The target was an HTH MarR-type domain-containing protein: MLVKQQAVRPAGLTVAQYAALLVLNDHPGVSAAELARRCRVTPQTMTTILRNLEAADLIVRVPHEVHRNVLETRLTEAGRAAFEVADERASAVERRLADEFSAEERETLRALLARCSKVLTEQA

The starting design was a 70-residue minibinder: ENLSPETLFAIFVLKYIEYIVLGVDRKKLRYIFYVRLMVILANAGDDEKYKKAAREGIEELEELHKEHLQ

The site was mostly helical. The binder's first helix lay along the target from E94 to T121, meeting a series of leucines and the charged R110. Its second helix covered a patch around target V15, A19 and C39 and reached the acidic D87 and E94, while its third offered glutamates to target R40.

All structures and binding changes here were computed, and none was checked by measurement. Each mutant was built on the best design so far, and its edits were carried forward only if it improved on that design.

## Mutant 1: E18R

Binder E18, in the first helix, formed a salt bridge with target R110 and rested against L113 and A114. The E18R variant probably bound far less strongly, according to the prediction. Arginine kept the same neighbors but put a positive charge beside R110, likely turning attraction into repulsion. Binder I11 and I17 also lost their contacts with target T121 and L113.

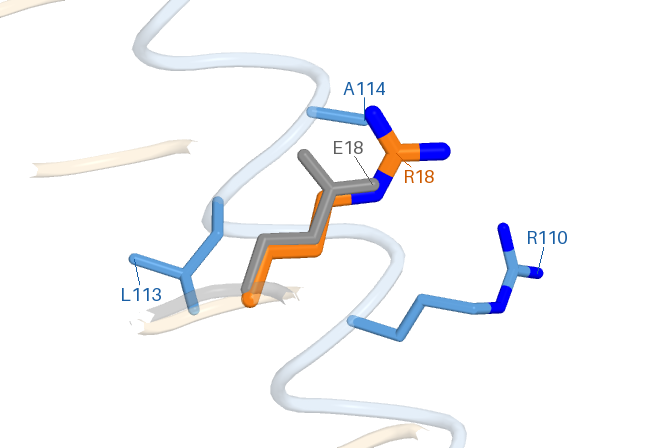
E18R beside target R110, L113 and A114, with the old side chain in gray, the new one in orange and target residues in blue. In every panel, a dashed line is a polar contact in that particular model; the description keeps to bonds found in a majority of the models.

## Mutant 2: V35W and M38L

In the binder's second helix, V35 touched target C39, and M38 touched target A16, A19 and C39. The predicted consequence of V35W with M38L was a large loss in binding. Tryptophan reached further across the target, to V23 and M46, while leucine retained only A16. Crowding by the ring or the loss of methionine's reach could have been responsible.

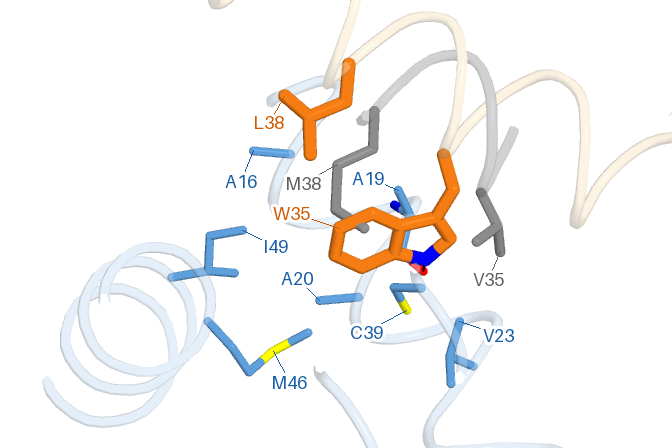
V35W and M38L among target A16, A19, V23, C39 and M46.

## Mutant 3: K15L and R26K

Binder K15, in the first helix, grazed target S117, and binder R26, in the second, skirted target E94, R95 and A98. With K15L and R26K, computed binding was much weaker than in the best design so far. Both new side chains stayed peripheral, but the binder shifted, loosening its second helix from target A90 and L22. Neither edit could be blamed individually.

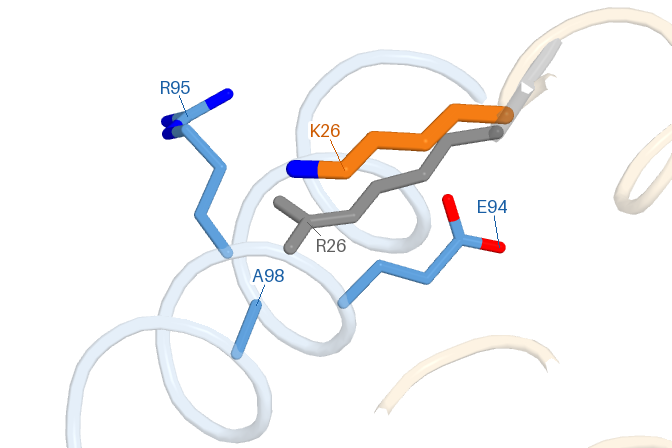
R26K near target E94, R95 and A98.

## Mutant 4: K15E

This edit reversed the charge of binder K15, which only brushed target S117. The K15E variant was predicted to bind far less strongly. It could not be placed reliably on the target. Charge may have mattered here, although such a faint original contact did not explain the result.

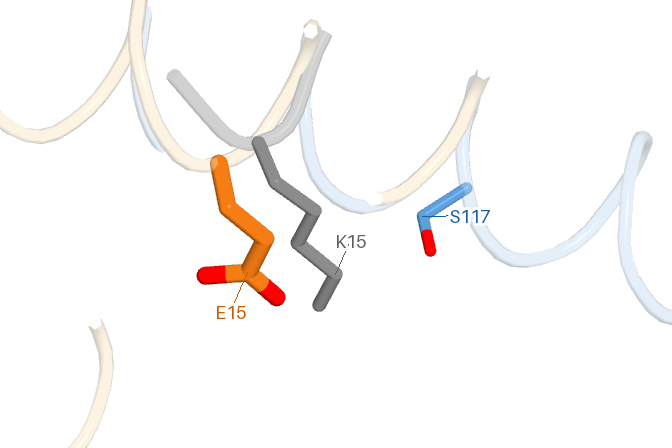
K15E near target S117.

## Mutant 5: R30A

Binder R30, in the second helix, made salt bridges to target D87 and E94 and lay against A90 and S91. For complex formation, R30A meant a predicted loss. Alanine hardly reached the target, and both bridges disappeared. This acidic patch appeared to favor a long, positively charged partner.

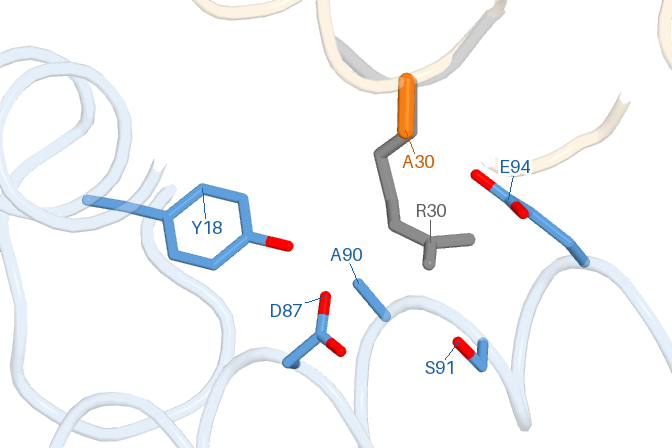
R30A facing target D87, A90, S91 and E94.

## Mutant 6: L14R

Binder L14 sat midway along the first helix, against target C116. L14R sharply weakened modelled binding relative to the best design so far. No dependable bound arrangement emerged. A likely reason was the cost of pushing a charged group, which prefers water, into a hydrophobic contact.

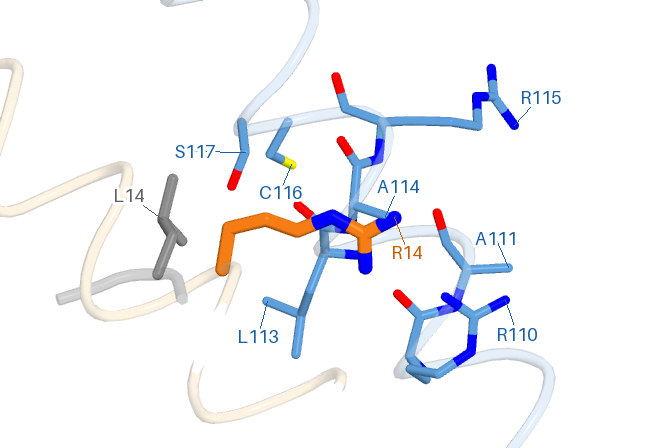
L14R laid onto the earlier design's pose, near target L113, C116 and S117.

## Mutant 7: V21E

Binder V21, near the end of the first helix, nestled against target R106 and L109. The V21E variant was expected to bind much less strongly. Its position on the target was uncertain. Despite the nearby arginines, this spot seemed to need a nonpolar side chain, perhaps because glutamate would have been partly buried against leucine.

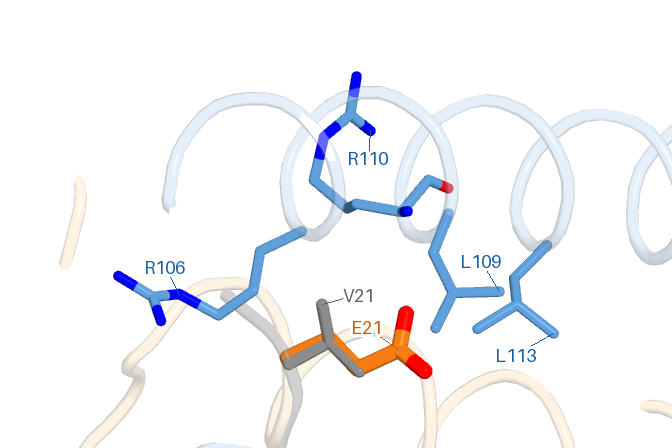
V21E laid onto the earlier design's pose, near target R106, L109, R110 and L113.

## Mutant 8: Y31K

Binder Y31, in the second helix, leaned on target L22 and V23. The predicted effect of Y31K on complex formation was a gain, and the edit was carried forward. Lysine still touched V23 and added a salt bridge to target D26. That pairing plausibly outweighed losing both the aromatic ring and a bridge between binder E56 and target R40.

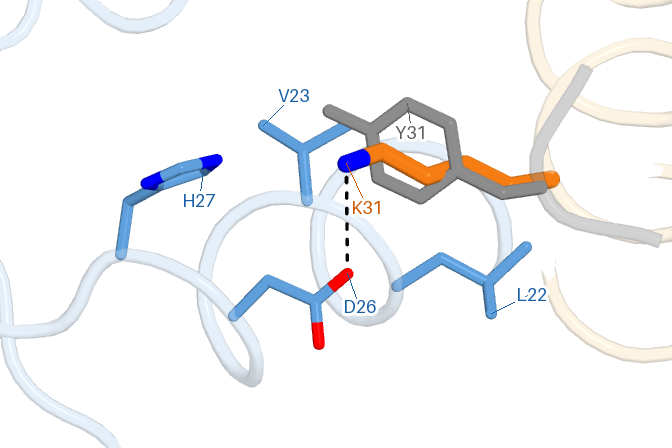
Y31K beside target L22, V23, D26 and H27.

## Mutant 9: I20A

Binder I20, in the first helix, pressed against target E94 and L97. I20A weakened computed binding relative to the best design so far. Alanine only skimmed target L97 and A98, suggesting that isoleucine's bulk had filled useful space between the proteins.

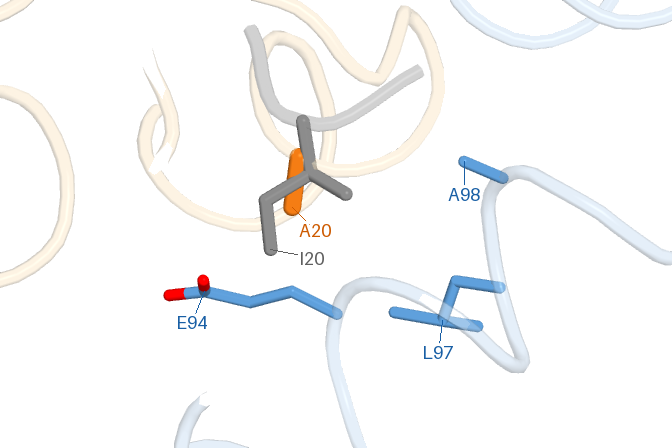
I20A opposite target E94, L97 and A98.

## Mutant 10: V21L

Binder V21 now contacted target R106, L109 and R110. The V21L variant was predicted to bind more strongly and became the best design so far. Leucine touched the same residues, while binder E18 lost contact with target L113. A snugger hydrophobic fit was possible, but the contacts offered no clear explanation.

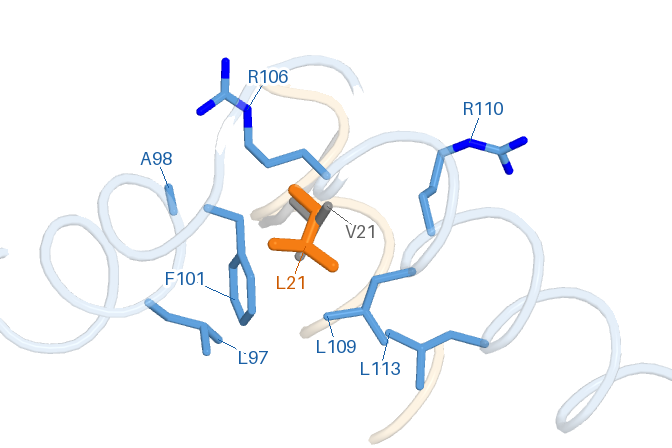
V21L among target F101, R106, L109 and R110.

## Mutant 11: K15Q

Binder K15, still at the fringe of target S117, was changed to neutral glutamine. The modelled consequence for binding was a loss. Q15 made equally little contact, and binder I11 parted from target T121, though other contacts formed. Every mutant lacking this lysine had fared worse, hinting at an indirect role for its positive charge.

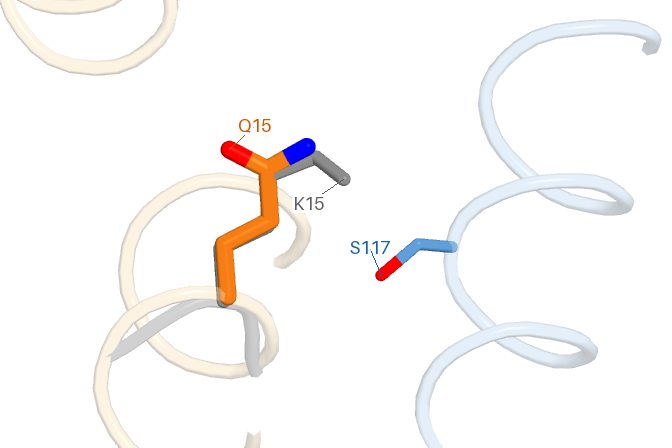
K15Q near target S117.

## Mutant 12: A10I

Binder A10, in the first helix, scarcely reached target L120. A10I left predicted binding about level with the best design so far and was not kept. Isoleucine did settle against L120, but neighboring binder I11 lost target T121, so one contact may simply have replaced another.

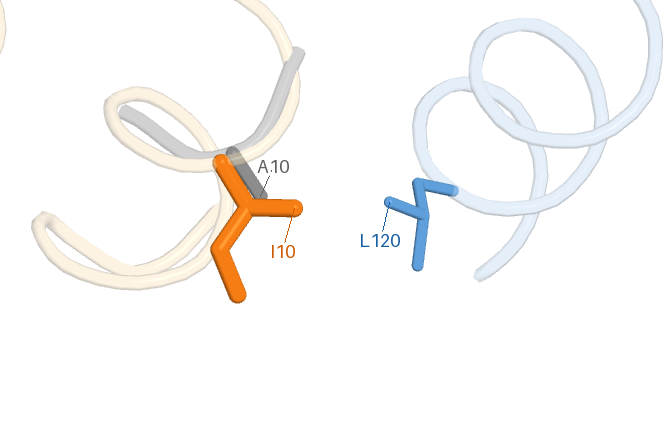
A10I beside target L120.

## Mutant 13: L22A and V39A

Binder L22, in the first helix, lay against target R110, while binder V39, in the second, now only grazed target C39, R40 and V41. The variant with L22A and V39A was expected to bind more strongly, and both edits were kept. A22 still touched R110, A39 sat against R40, and binder M38 gained target V41. Smaller side chains may have allowed a closer fit, though this mutant could not separate their contributions.

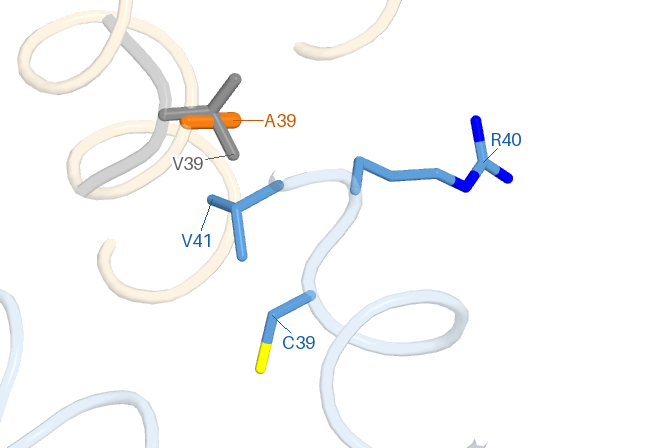
V39A beside target C39, R40 and V41.

## Mutant 14: L21V and A22L

Binder L21 by now touched target F101, R106, L109 and R110, and binder A22 touched R110. Restoring both starting residues, with L21V and A22L, brought a predicted loss in binding. Valine no longer reached F101, and the leucine at position 22 found no additional partner. Either change might have carried the cost.

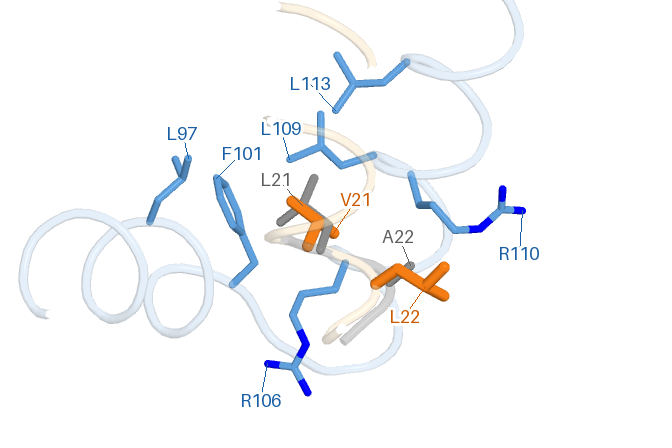
L21V and A22L near target F101, R106, L109 and R110.

## Mutant 15: N2L

Binder N2, in the opening loop, made glancing contact with target A124. With N2L, computed binding was essentially unchanged from the best design so far, and the edit was dropped. Leucine rested on A124, but a contact between two probably flexible chain ends may have been worth little.

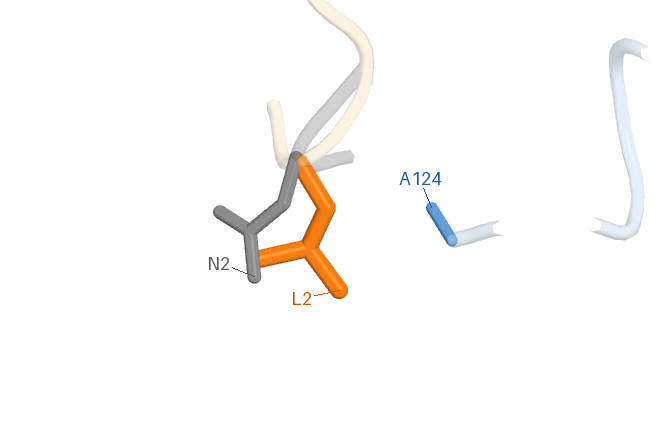
N2L beside target A124.

## Mutant 16: R26Y

Binder R26 hovered at the edge of target E94, R95, A98 and D99. The R26Y variant was predicted to bind about as strongly and was not kept. Tyrosine lay against E94 and binder R30 gained a hydrogen bond to target Y18, but binder Y34 lost target A90. These changes may have cancelled out.

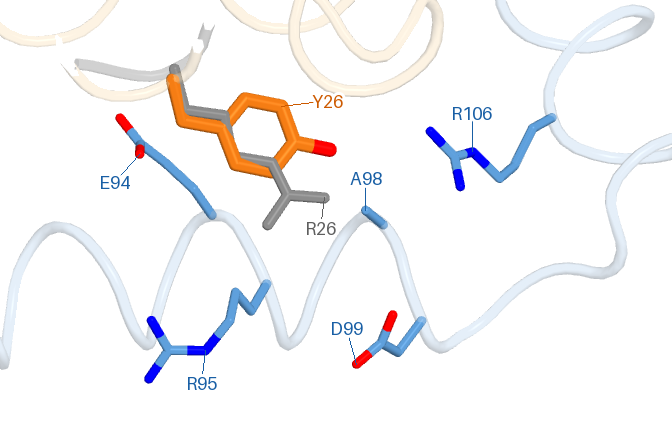
R26Y near target E94, R95, A98 and D99.

## Mutant 17: M38F and E56K

Binder M38 sat among target A16, A19, C39, V41 and I49, while binder E56, in the third helix, again formed a salt bridge with target R40. Together, M38F and E56K made no real difference to modelled binding, and neither was kept. Phenylalanine added target T45 and M46, whereas lysine put a like charge beside R40. Extra packing may have offset repulsion, but neither edit was tried alone.

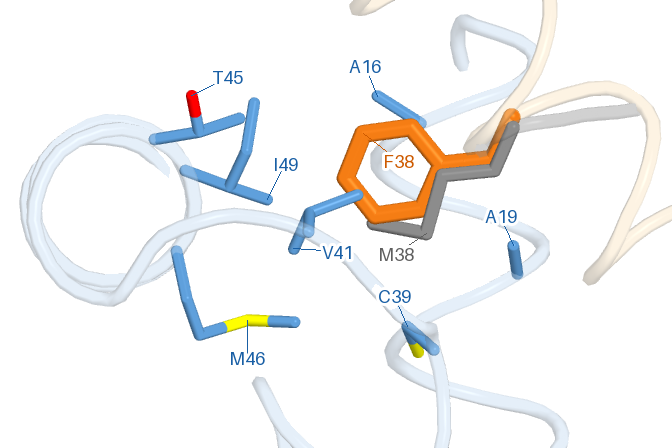
M38F among target A16, A19, C39, V41, T45, M46 and I49.

## Mutant 18: L21V

Binder L21, touching target F101, R106, L109 and R110, returned to valine, this time with binder A22 in place. Predicted binding was about the same as for the best design so far, so leucine stayed. Valine lost F101 and L109, while binder E18 regained target L113. This pointed to A22L as the costly edit in mutant 14, at least alongside valine, and suggested that leucine's advantage at position 21 depended on its surroundings.

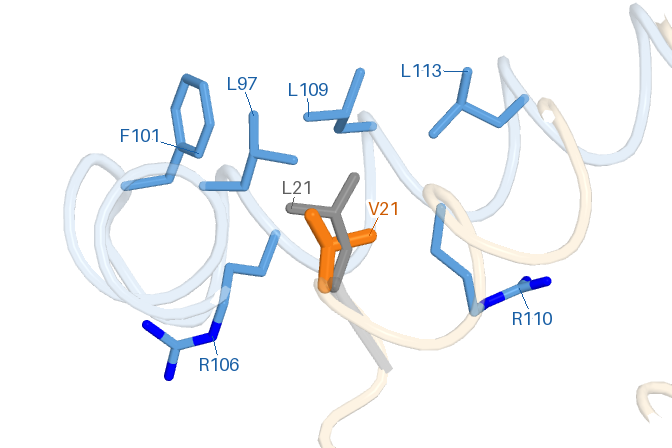
L21V among target F101, R106, L109 and R110.

## The final design and the target's preferences

The best design overall was mutant 13, which carried V21L, L22A, Y31K and V39A: ENLSPETLFAIFVLKYIEYILAGVDRKKLRKIFYVRLMAILANAGDDEKYKKAAREGIEELEELHKEHLQ

It was predicted to bind far better than the starting design, and its interface was modelled with confidence.

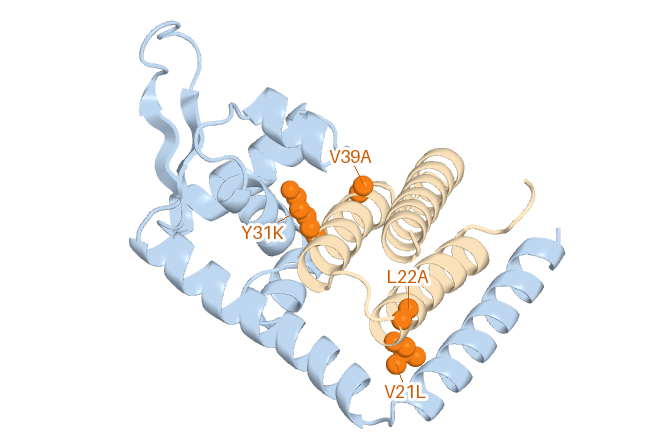
The whole final complex, with the target in pale blue, the binder in pale orange and side chains that differ from the start as orange spheres.

The predictions favored a hydrophobic face on the binder's first helix, with I11, L14, I17, I20 and L21 following the target's leucine-rich surface. Binder position 20 benefited from bulk, and position 21 accepted leucine or valine when alanine sat next door. On the second helix, binder Y34, V35, L37, M38 and L41 covered the patch around target V15, Y18 and C39. Alanines at binder positions 22 and 39 were favored as a pair.

Around that core, the predictions favored complementary charges: binder E18 for target R110, binder R30 for target D87 and E94, and binder K31 for target D26. They also favored keeping binder K15, despite its minimal contact. They argued against arginine at binder position 14 or 18, glutamate at 21, and V35W combined with M38L, and they gave no clear reward for extra contact at the rim through positions 2, 10 or 26.